The target is an SLH domain-containing protein from a Clostridiaceae bacterium.

Target sequence: MLVTILYRLKDEPAVTAANPFTDVSSGSYCEKASAWAAANGIVGGYGDGRFGPNDALTREQLAAILYRYAQYKGYDLSASADLSSYSDQAGISAFARTAMAWANAEGLITGTSGSLLSPKGTATRAQTAMILMRFCQKV

Starting binder sequence: DPERRRAEAEFRRRFDEIAASFPESLQEFVKSFETLLVKIGSGSEKGVDRILDALRKAAPKFKSEEELAEFIFDALV

Backbone model:
């Protein structure tokens, strides 16, 4: 879902690469978007050839995808916040630590309650839309 | 690209009219999505009408910011 929105945000660039994912059907709404994202390093899937088109994203996965998209676009990624004030910051996966620090510094992903980031929490459709809204305002 | 800028201006004009039809408590919130919706709506030949039609039909039904944000997400997919 997120990757489809990013594909539309990039003006649906032509996709010549074959879709590498076994669970993305020909003709599905995400076929071109997932192939585009994989070819440009925005997503890697689960490592077993699956993309997971209907899987919920965690908040740290959302941050990682946005970070890679920003990298692909050549945006300034130098911002980084000290996350030590968040009591659950140690729970951020290694793959997402840089992206979460960046996303927090940019105001894209803020605390959920008190001093929590909730990195393993599901990013709801509403949360994803608001994060994308903030992302587009800064770029 | 003057053609894209013209499309963006038209989208903004129509979006502003539709945003004004939202419940007063939600008008500022829906306007905060303008930049995102303009970029997506103006980047596709079909995107302008699809997004604006969905928003126009749904505008009187929303009661909360969360409900509206969920709808916008689904419209962007």
């Amino acid at each position: 879902m997120l990757v489809t929105i990013l594909y539309r945000l990039k003006d649906e660039p032509a996709v010549t690469a074959a879709n590498p994912f076994t669970d993305v059907s020909s003709g599905s709404y995400c076929e071109k978007a997932s192939a585009w994202a994989a070819a440009n390093g925005i997503v890697g899937g689960y490592g077993d050839g699956r993309f997971g088109p209907n899987d919920a994203l965690t908040r740290e996965q959302l941050a990682a995808i946005l970070y890679r998209y920003a990298q692909y676009k050549g945006y300034d990624l130098s911002a980084s916040a000290d996350l030590s004030s968040y009591s659950d910051q140690a729970g951020i996966s290694a793959f997402a630590r840089t992206a979460m620090a960046w996303a927090n510094a940019e105001g894209l992903i803020t605390g959920t309650s008190g001093s929590l980031l909730s990195p393993k929490g599901t990013a709801t459709r509403a949360q994803t839309a608001m994060i994308l809204m903030r992302f587009c305002q800064k770029v | 690209d003057p053609e894209r800028r013209r499309a963006e201006a038209e989208f903004r004009r129509r979006f502003d009219e539709i945003a004004a039809s939202f419940p007063e408590s939600l008008q500022e919130f829906v306007k905060s999505f303008e930049t995102l919706l303009v970029k997506i709506g103006s980047g596709s030949e079909k995107g302008v009408d699809r997004i604006l039609d969905a928003l126009r039909k749904a505008a009187p039904k929303f009661k909360s910011e969360e409900e509206l944000a969920e709808f916008i997400f689904d419209a962007l997919v």

All structures and binding effects described here are computed, not measured.

## Design 1

With phenylalanine 33 to glutamine and glutamate 66 to serine, the binder is predicted to hold the target far less firmly. No reliable pose emerges. Phe33, in binder helix 2, rests on target Ala129, Met130 and Met133, whereas Glu66, in helix 4, only grazes target Ala126. Losing the aromatic packing is the likelier cause.

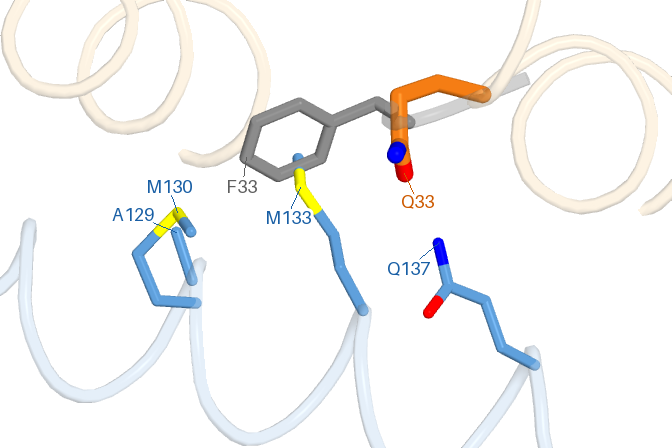
Phenylalanine 33 to glutamine near Ala129, Met130 and Met133, with the old side chain gray, the new one orange and target residues blue. Only one of the repeated predictions is pictured each time, with dashes for its possible hydrogen bonds; a bond that most other predictions lack is treated as absent in the text.

## Design 2

Our model suggests that glycine 43 to arginine with aspartate 74 to asparagine leaves recognition about unchanged. Arg43 packs against target Asp11, which glycine only brushes. Neutral Asn74 hydrogen-bonds to target Arg125 in place of a salt bridge, and binder Glu70 also loses its bridge there. Gains and losses may cancel.

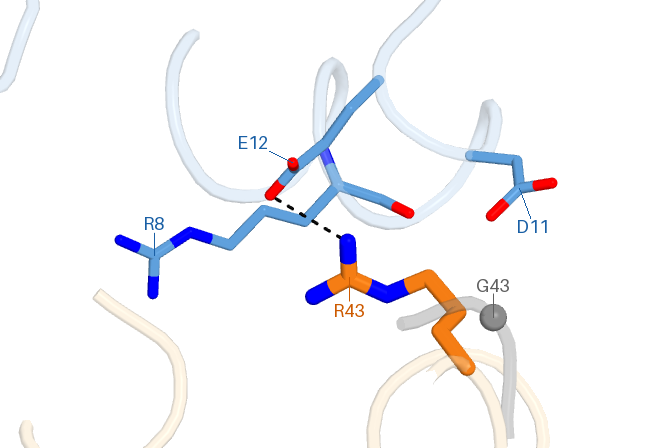
Glycine 43 to arginine near target Arg8, Asp11 and Glu12.

## Design 3

Once serine 32 to isoleucine, isoleucine 40 to aspartate and glutamate 66 to isoleucine are made, binding is expected to fall sharply. The docking becomes uncertain. Baseline Ser32 lies against target Met133, and Ile40 against target Arg8 and Leu9. Crowding at 32 or a charge beside Leu9 could be responsible.

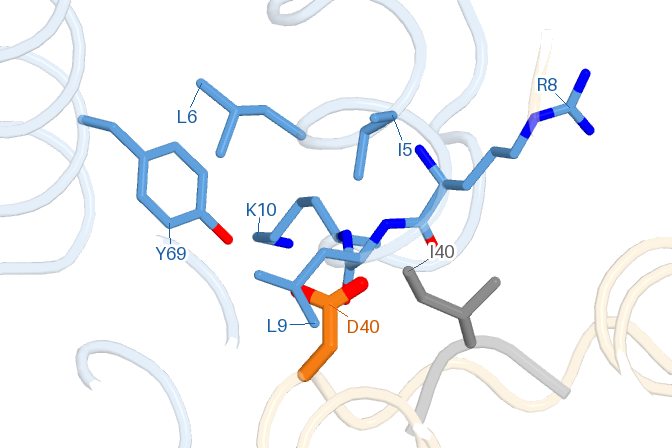
Isoleucine 40 to aspartate, overlaid on the earlier pose, near target Ile5, Arg8 and Leu9.

## Design 4

With glutamate 66 to arginine, the modelled hold is about as firm as the baseline's. Either side chain scarcely reaches target Ala126, which probably explains why this peripheral position tolerates a charge reversal.

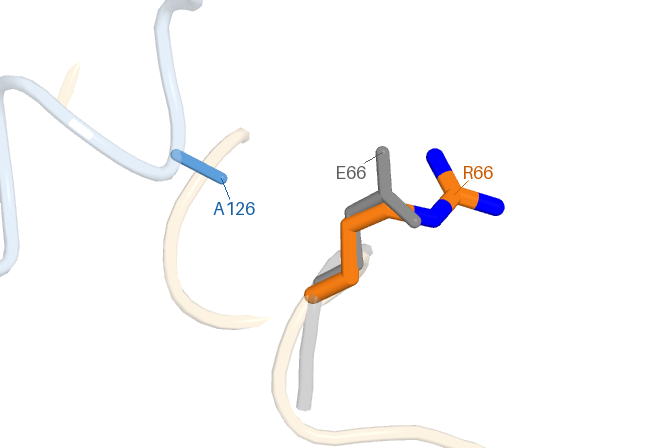
Glutamate 66 to arginine beside target Ala126.

## Design 5

Our model suggests that phenylalanine 73 to tyrosine enhances recognition. The ring, in helix 4, stays against target Ile5, Arg125 and Thr128, and now hydrogen-bonds to the backbone of target Met1. The added hydroxyl apparently supplies a polar anchor while preserving the aromatic fit. This design becomes the baseline.

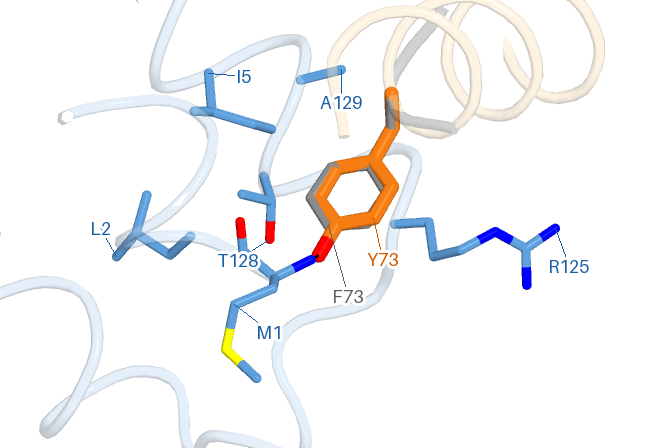
Phenylalanine 73 to tyrosine among target Met1, Ile5, Arg125 and Thr128.

## Design 6

After phenylalanine 29 to threonine and glutamate 66 to aspartate, binding is expected to decrease. Phe29, in helix 2, covers target Met130, which the shorter threonine hardly reaches. New packing of binder Asp66 on target Ala126, and binder Ala69 on Met130, apparently fails to compensate.

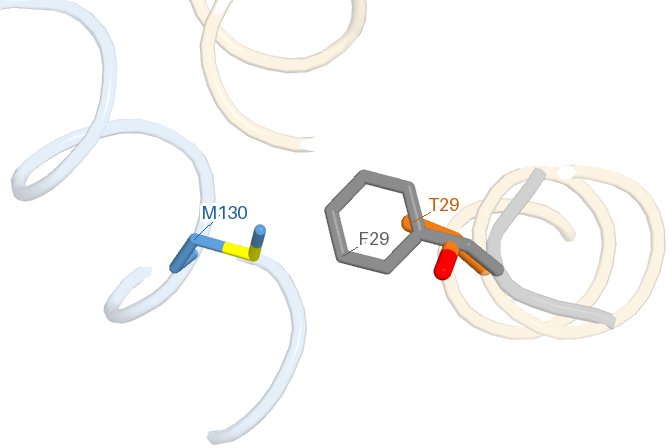
Phenylalanine 29 to threonine beside target Met130.

## Design 7

With serine 21 to arginine, glycine 47 to methionine and valine 77 to alanine, the predicted hold is firmer. Met47, in helix 3, adds packing on target Arg8, and binder Arg50 no longer sits near that like charge. Either change could help. Ala77 still touches target Met1 and Ile5 but loses a backbone hydrogen bond to Arg8, and binder Leu36 leaves target Leu132. Position 21 makes no lasting contact. All three edits are carried forward.

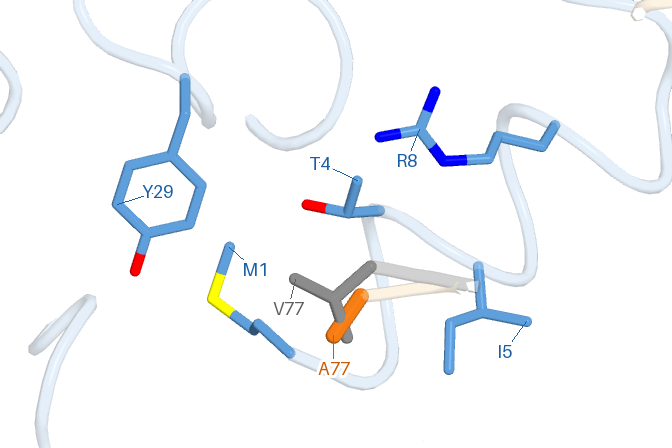
Valine 77 to alanine near target Met1, Ile5 and Arg8.

## Design 8

Our model suggests that isoleucine 40 to threonine, glutamate 70 to methionine and alanine 77 to aspartate together greatly hinder recognition. The binder cannot be placed with confidence. Methionine cannot replace Glu70's salt bridge to target Arg125, and the other edits bring polar groups toward target Leu9 and Ile5. Any of these could contribute.

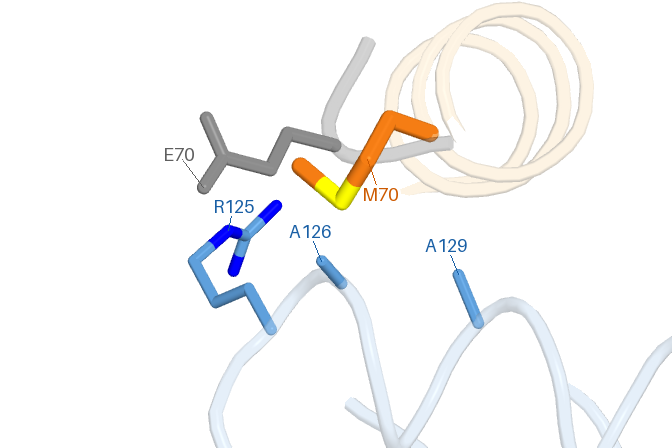
Glutamate 70 to methionine near target Arg125, Ala126 and Ala129.

## Design 9

Once phenylalanine 29 to threonine, serine 32 to alanine and leucine 76 to tyrosine are combined, binding is expected to drop steeply. No dependable complex results. Besides removing the ring over target Met130, the design enlarges Leu76, which fits against target Ile5 and makes a backbone hydrogen bond to Arg8. Tyrosine may be too bulky there.

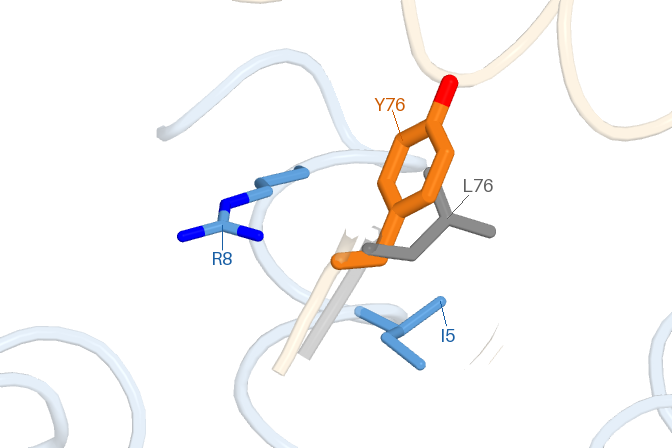
Leucine 76 to tyrosine beside target Ile5 and Arg8.

## Design 10

With phenylalanine 33 to isoleucine, alanine 69 to aspartate and glutamate 70 to lysine, the predicted hold is much weaker. The pose is unresolved. Lys70 could repel target Arg125, Asp69 puts charge where alanine meets target Ala126, and Ile33 lacks the ring that spans target Ala129, Met130 and Met133. These effects cannot be separated.

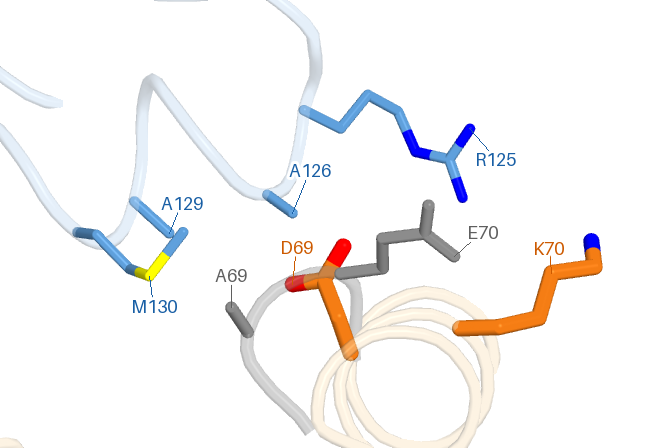
Alanine 69 to aspartate and glutamate 70 to lysine, overlaid on the earlier pose, near target Arg125 and Ala126.

## Design 11

Our model suggests that phenylalanine 29 to glutamine hinders recognition. Like threonine, glutamine makes only glancing contact with target Met130, and binder Ala69 again picks up that contact. This lone edit supports a preference for a large nonpolar surface at 29.

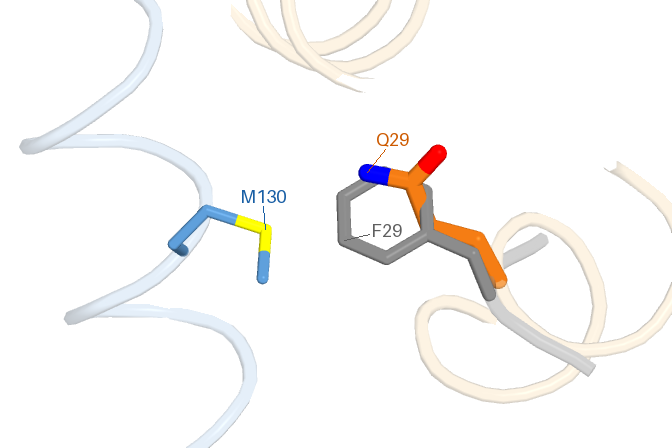
Phenylalanine 29 to glutamine beside target Met130.

## Design 12

After phenylalanine 29 to valine, lysine 39 to phenylalanine and alanine 69 to leucine, binding is expected to decrease greatly. No convincing arrangement is found. Valine may be too short for target Met130, leucine may crowd target Ala126, and a rigid ring may not fit where Lys39 lies along target Leu9 and Cys136.

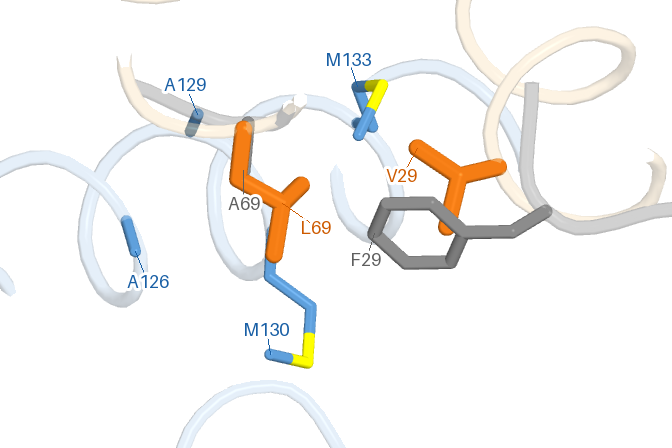
Alanine 69 to leucine and phenylalanine 29 to valine near target Ala126, Ala129, Met130 and Met133.

## Design 13

With phenylalanine 33 to tyrosine, the binder is predicted to hold about as firmly as the baseline. The ring keeps target Ala129 and Met133 but leaves Met130, which binder Ala69 now touches. Unlike at 73, the hydroxyl gains no hydrogen bond to the target, perhaps explaining the lack of benefit.

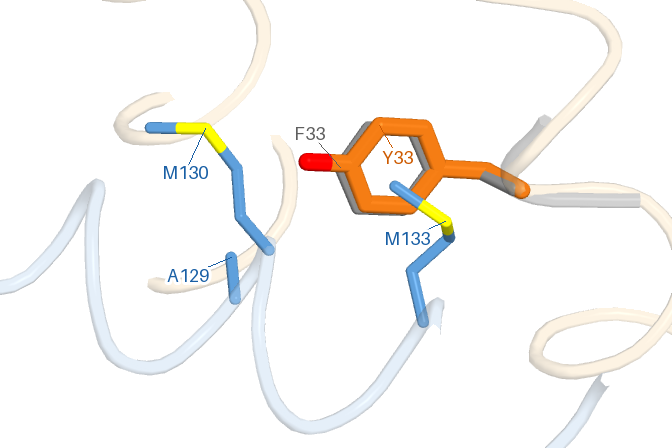
Phenylalanine 33 to tyrosine against target Ala129, Met130 and Met133.

## Design 14

Our model suggests that aspartate 1 to serine with serine 32 to glycine enhances recognition. Gly32 keeps the backbone hydrogen bond to target Gln137 but gives up packing on Met133, and binder Phe33 loses target Met130. Position 1 has no stable contact. The contacts do not explain the gain. Both edits enter the baseline.

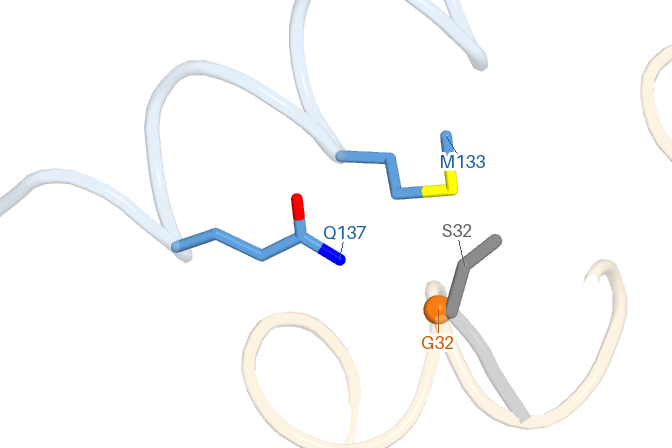
Serine 32 to glycine near target Met133 and Gln137.

## Design 15

Once lysine 39 to arginine is made, binding is expected to stay roughly level. Lysine packs on target Leu9 and Cys136. Arginine keeps Leu9, reaches Val139 and hydrogen-bonds to the backbones of Cys136 and Val139, while binder Ser44 bonds to target Glu12. These bonds may merely replace bonds to water, and the edit is not retained.

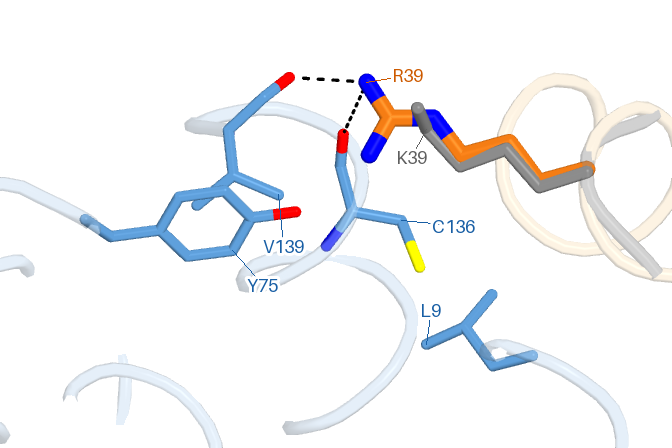
Lysine 39 to arginine near target Leu9, Cys136 and Val139.

## Design 16

With leucine 36 to glutamate, the modelled hold is far weaker. The binder has no well-defined placement. Leu36 sits midway along the contact face of helix 2, against target Cys136 and, in the starting design, Leu132 and Met133. Burying a carboxylate in this nonpolar patch is probably costly.

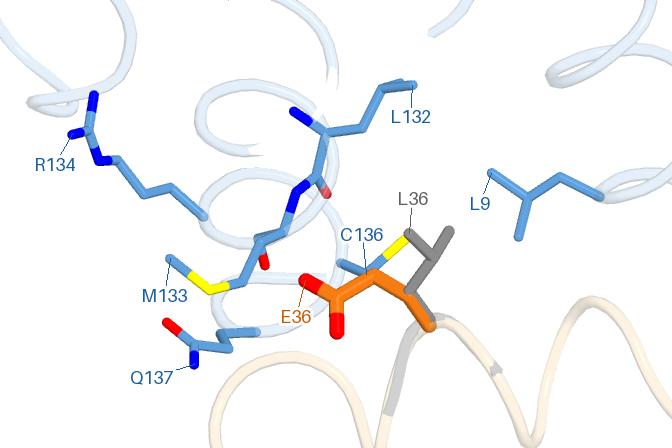
Leucine 36 to glutamate, overlaid on the earlier pose, near target Leu9, Leu132, Met133 and Cys136.

## Design 17

Our model suggests that lysine 39 to arginine, phenylalanine 62 to alanine and alanine 77 to serine together enhance recognition. Arg39 keeps target Leu9 and bonds to the Val139 backbone. Ser77 packs on target Ile5, which Ala77 by now only skims, and loop position 62 makes no persistent contact. Binder Arg4, Phe33 and Leu36 regain target Asp11, Met130 and Leu132, respectively, while binder Asp74 loses packing on target Arg125. Since Arg39 alone is neutral, the gain likely involves the other edits. All three are kept.

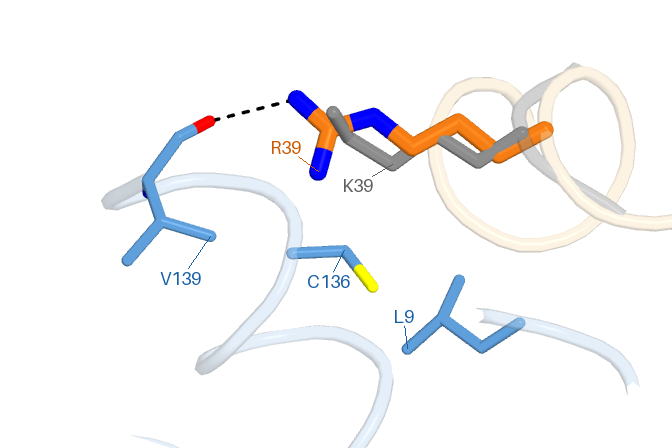
Lysine 39 to arginine beside target Leu9, Cys136 and Val139.

## Overall best and target preferences

Design 17 is the best overall, with a confidently modelled interface and far stronger predicted binding than the start.

Final binder sequence: SPERRRAEAEFRRRFDEIAARFPESLQEFVKGFETLLVRIGSGSEKMVDRILDALRKAAPKAKSEEELAEFIYDALS

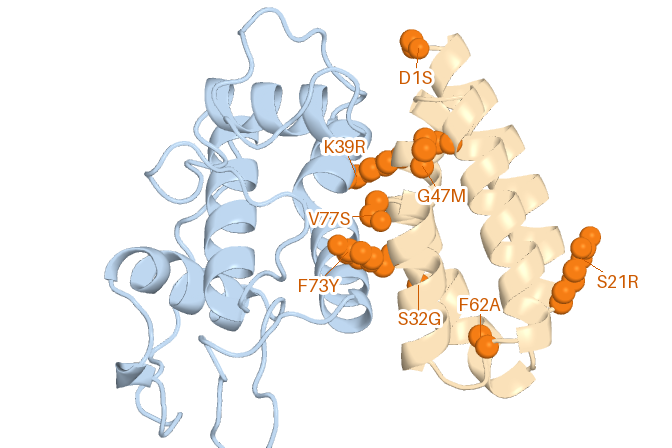
The final complex, with the target pale blue, the binder pale orange and side chains that differ from the start as orange spheres.

The predictions favor a nonpolar face on binder helix 2: Phe29 on target Met130, an aromatic residue at 33 over Ala129 and Met133, Leu36 against Leu132 and Cys136, and Ile40 on Arg8 and Leu9. Glycine fits at binder position 32, and lysine or arginine at 39.

On binder helix 4, they favor Tyr73, whose ring packs on target Ile5 and whose hydroxyl can reach the Met1 backbone. The best design also keeps a small Ala69 against target Ala126, Leu76 on Ile5, and acidic Glu70 and Asp74 paired with Arg125, although those salt bridges are lost without net penalty in design 2. Binder Met47 and Ser77 are supported only in combination with other edits, and position 66 tolerates either charge.

The clearest things to avoid are a negative charge at binder position 36 and a polar replacement for Phe29. Nonaromatic residues at 33, polar residues at 40, larger residues at 69 or 76, and methionine or lysine at 70 also warrant caution, though each appears only alongside other edits in designs with much weaker predicted binding.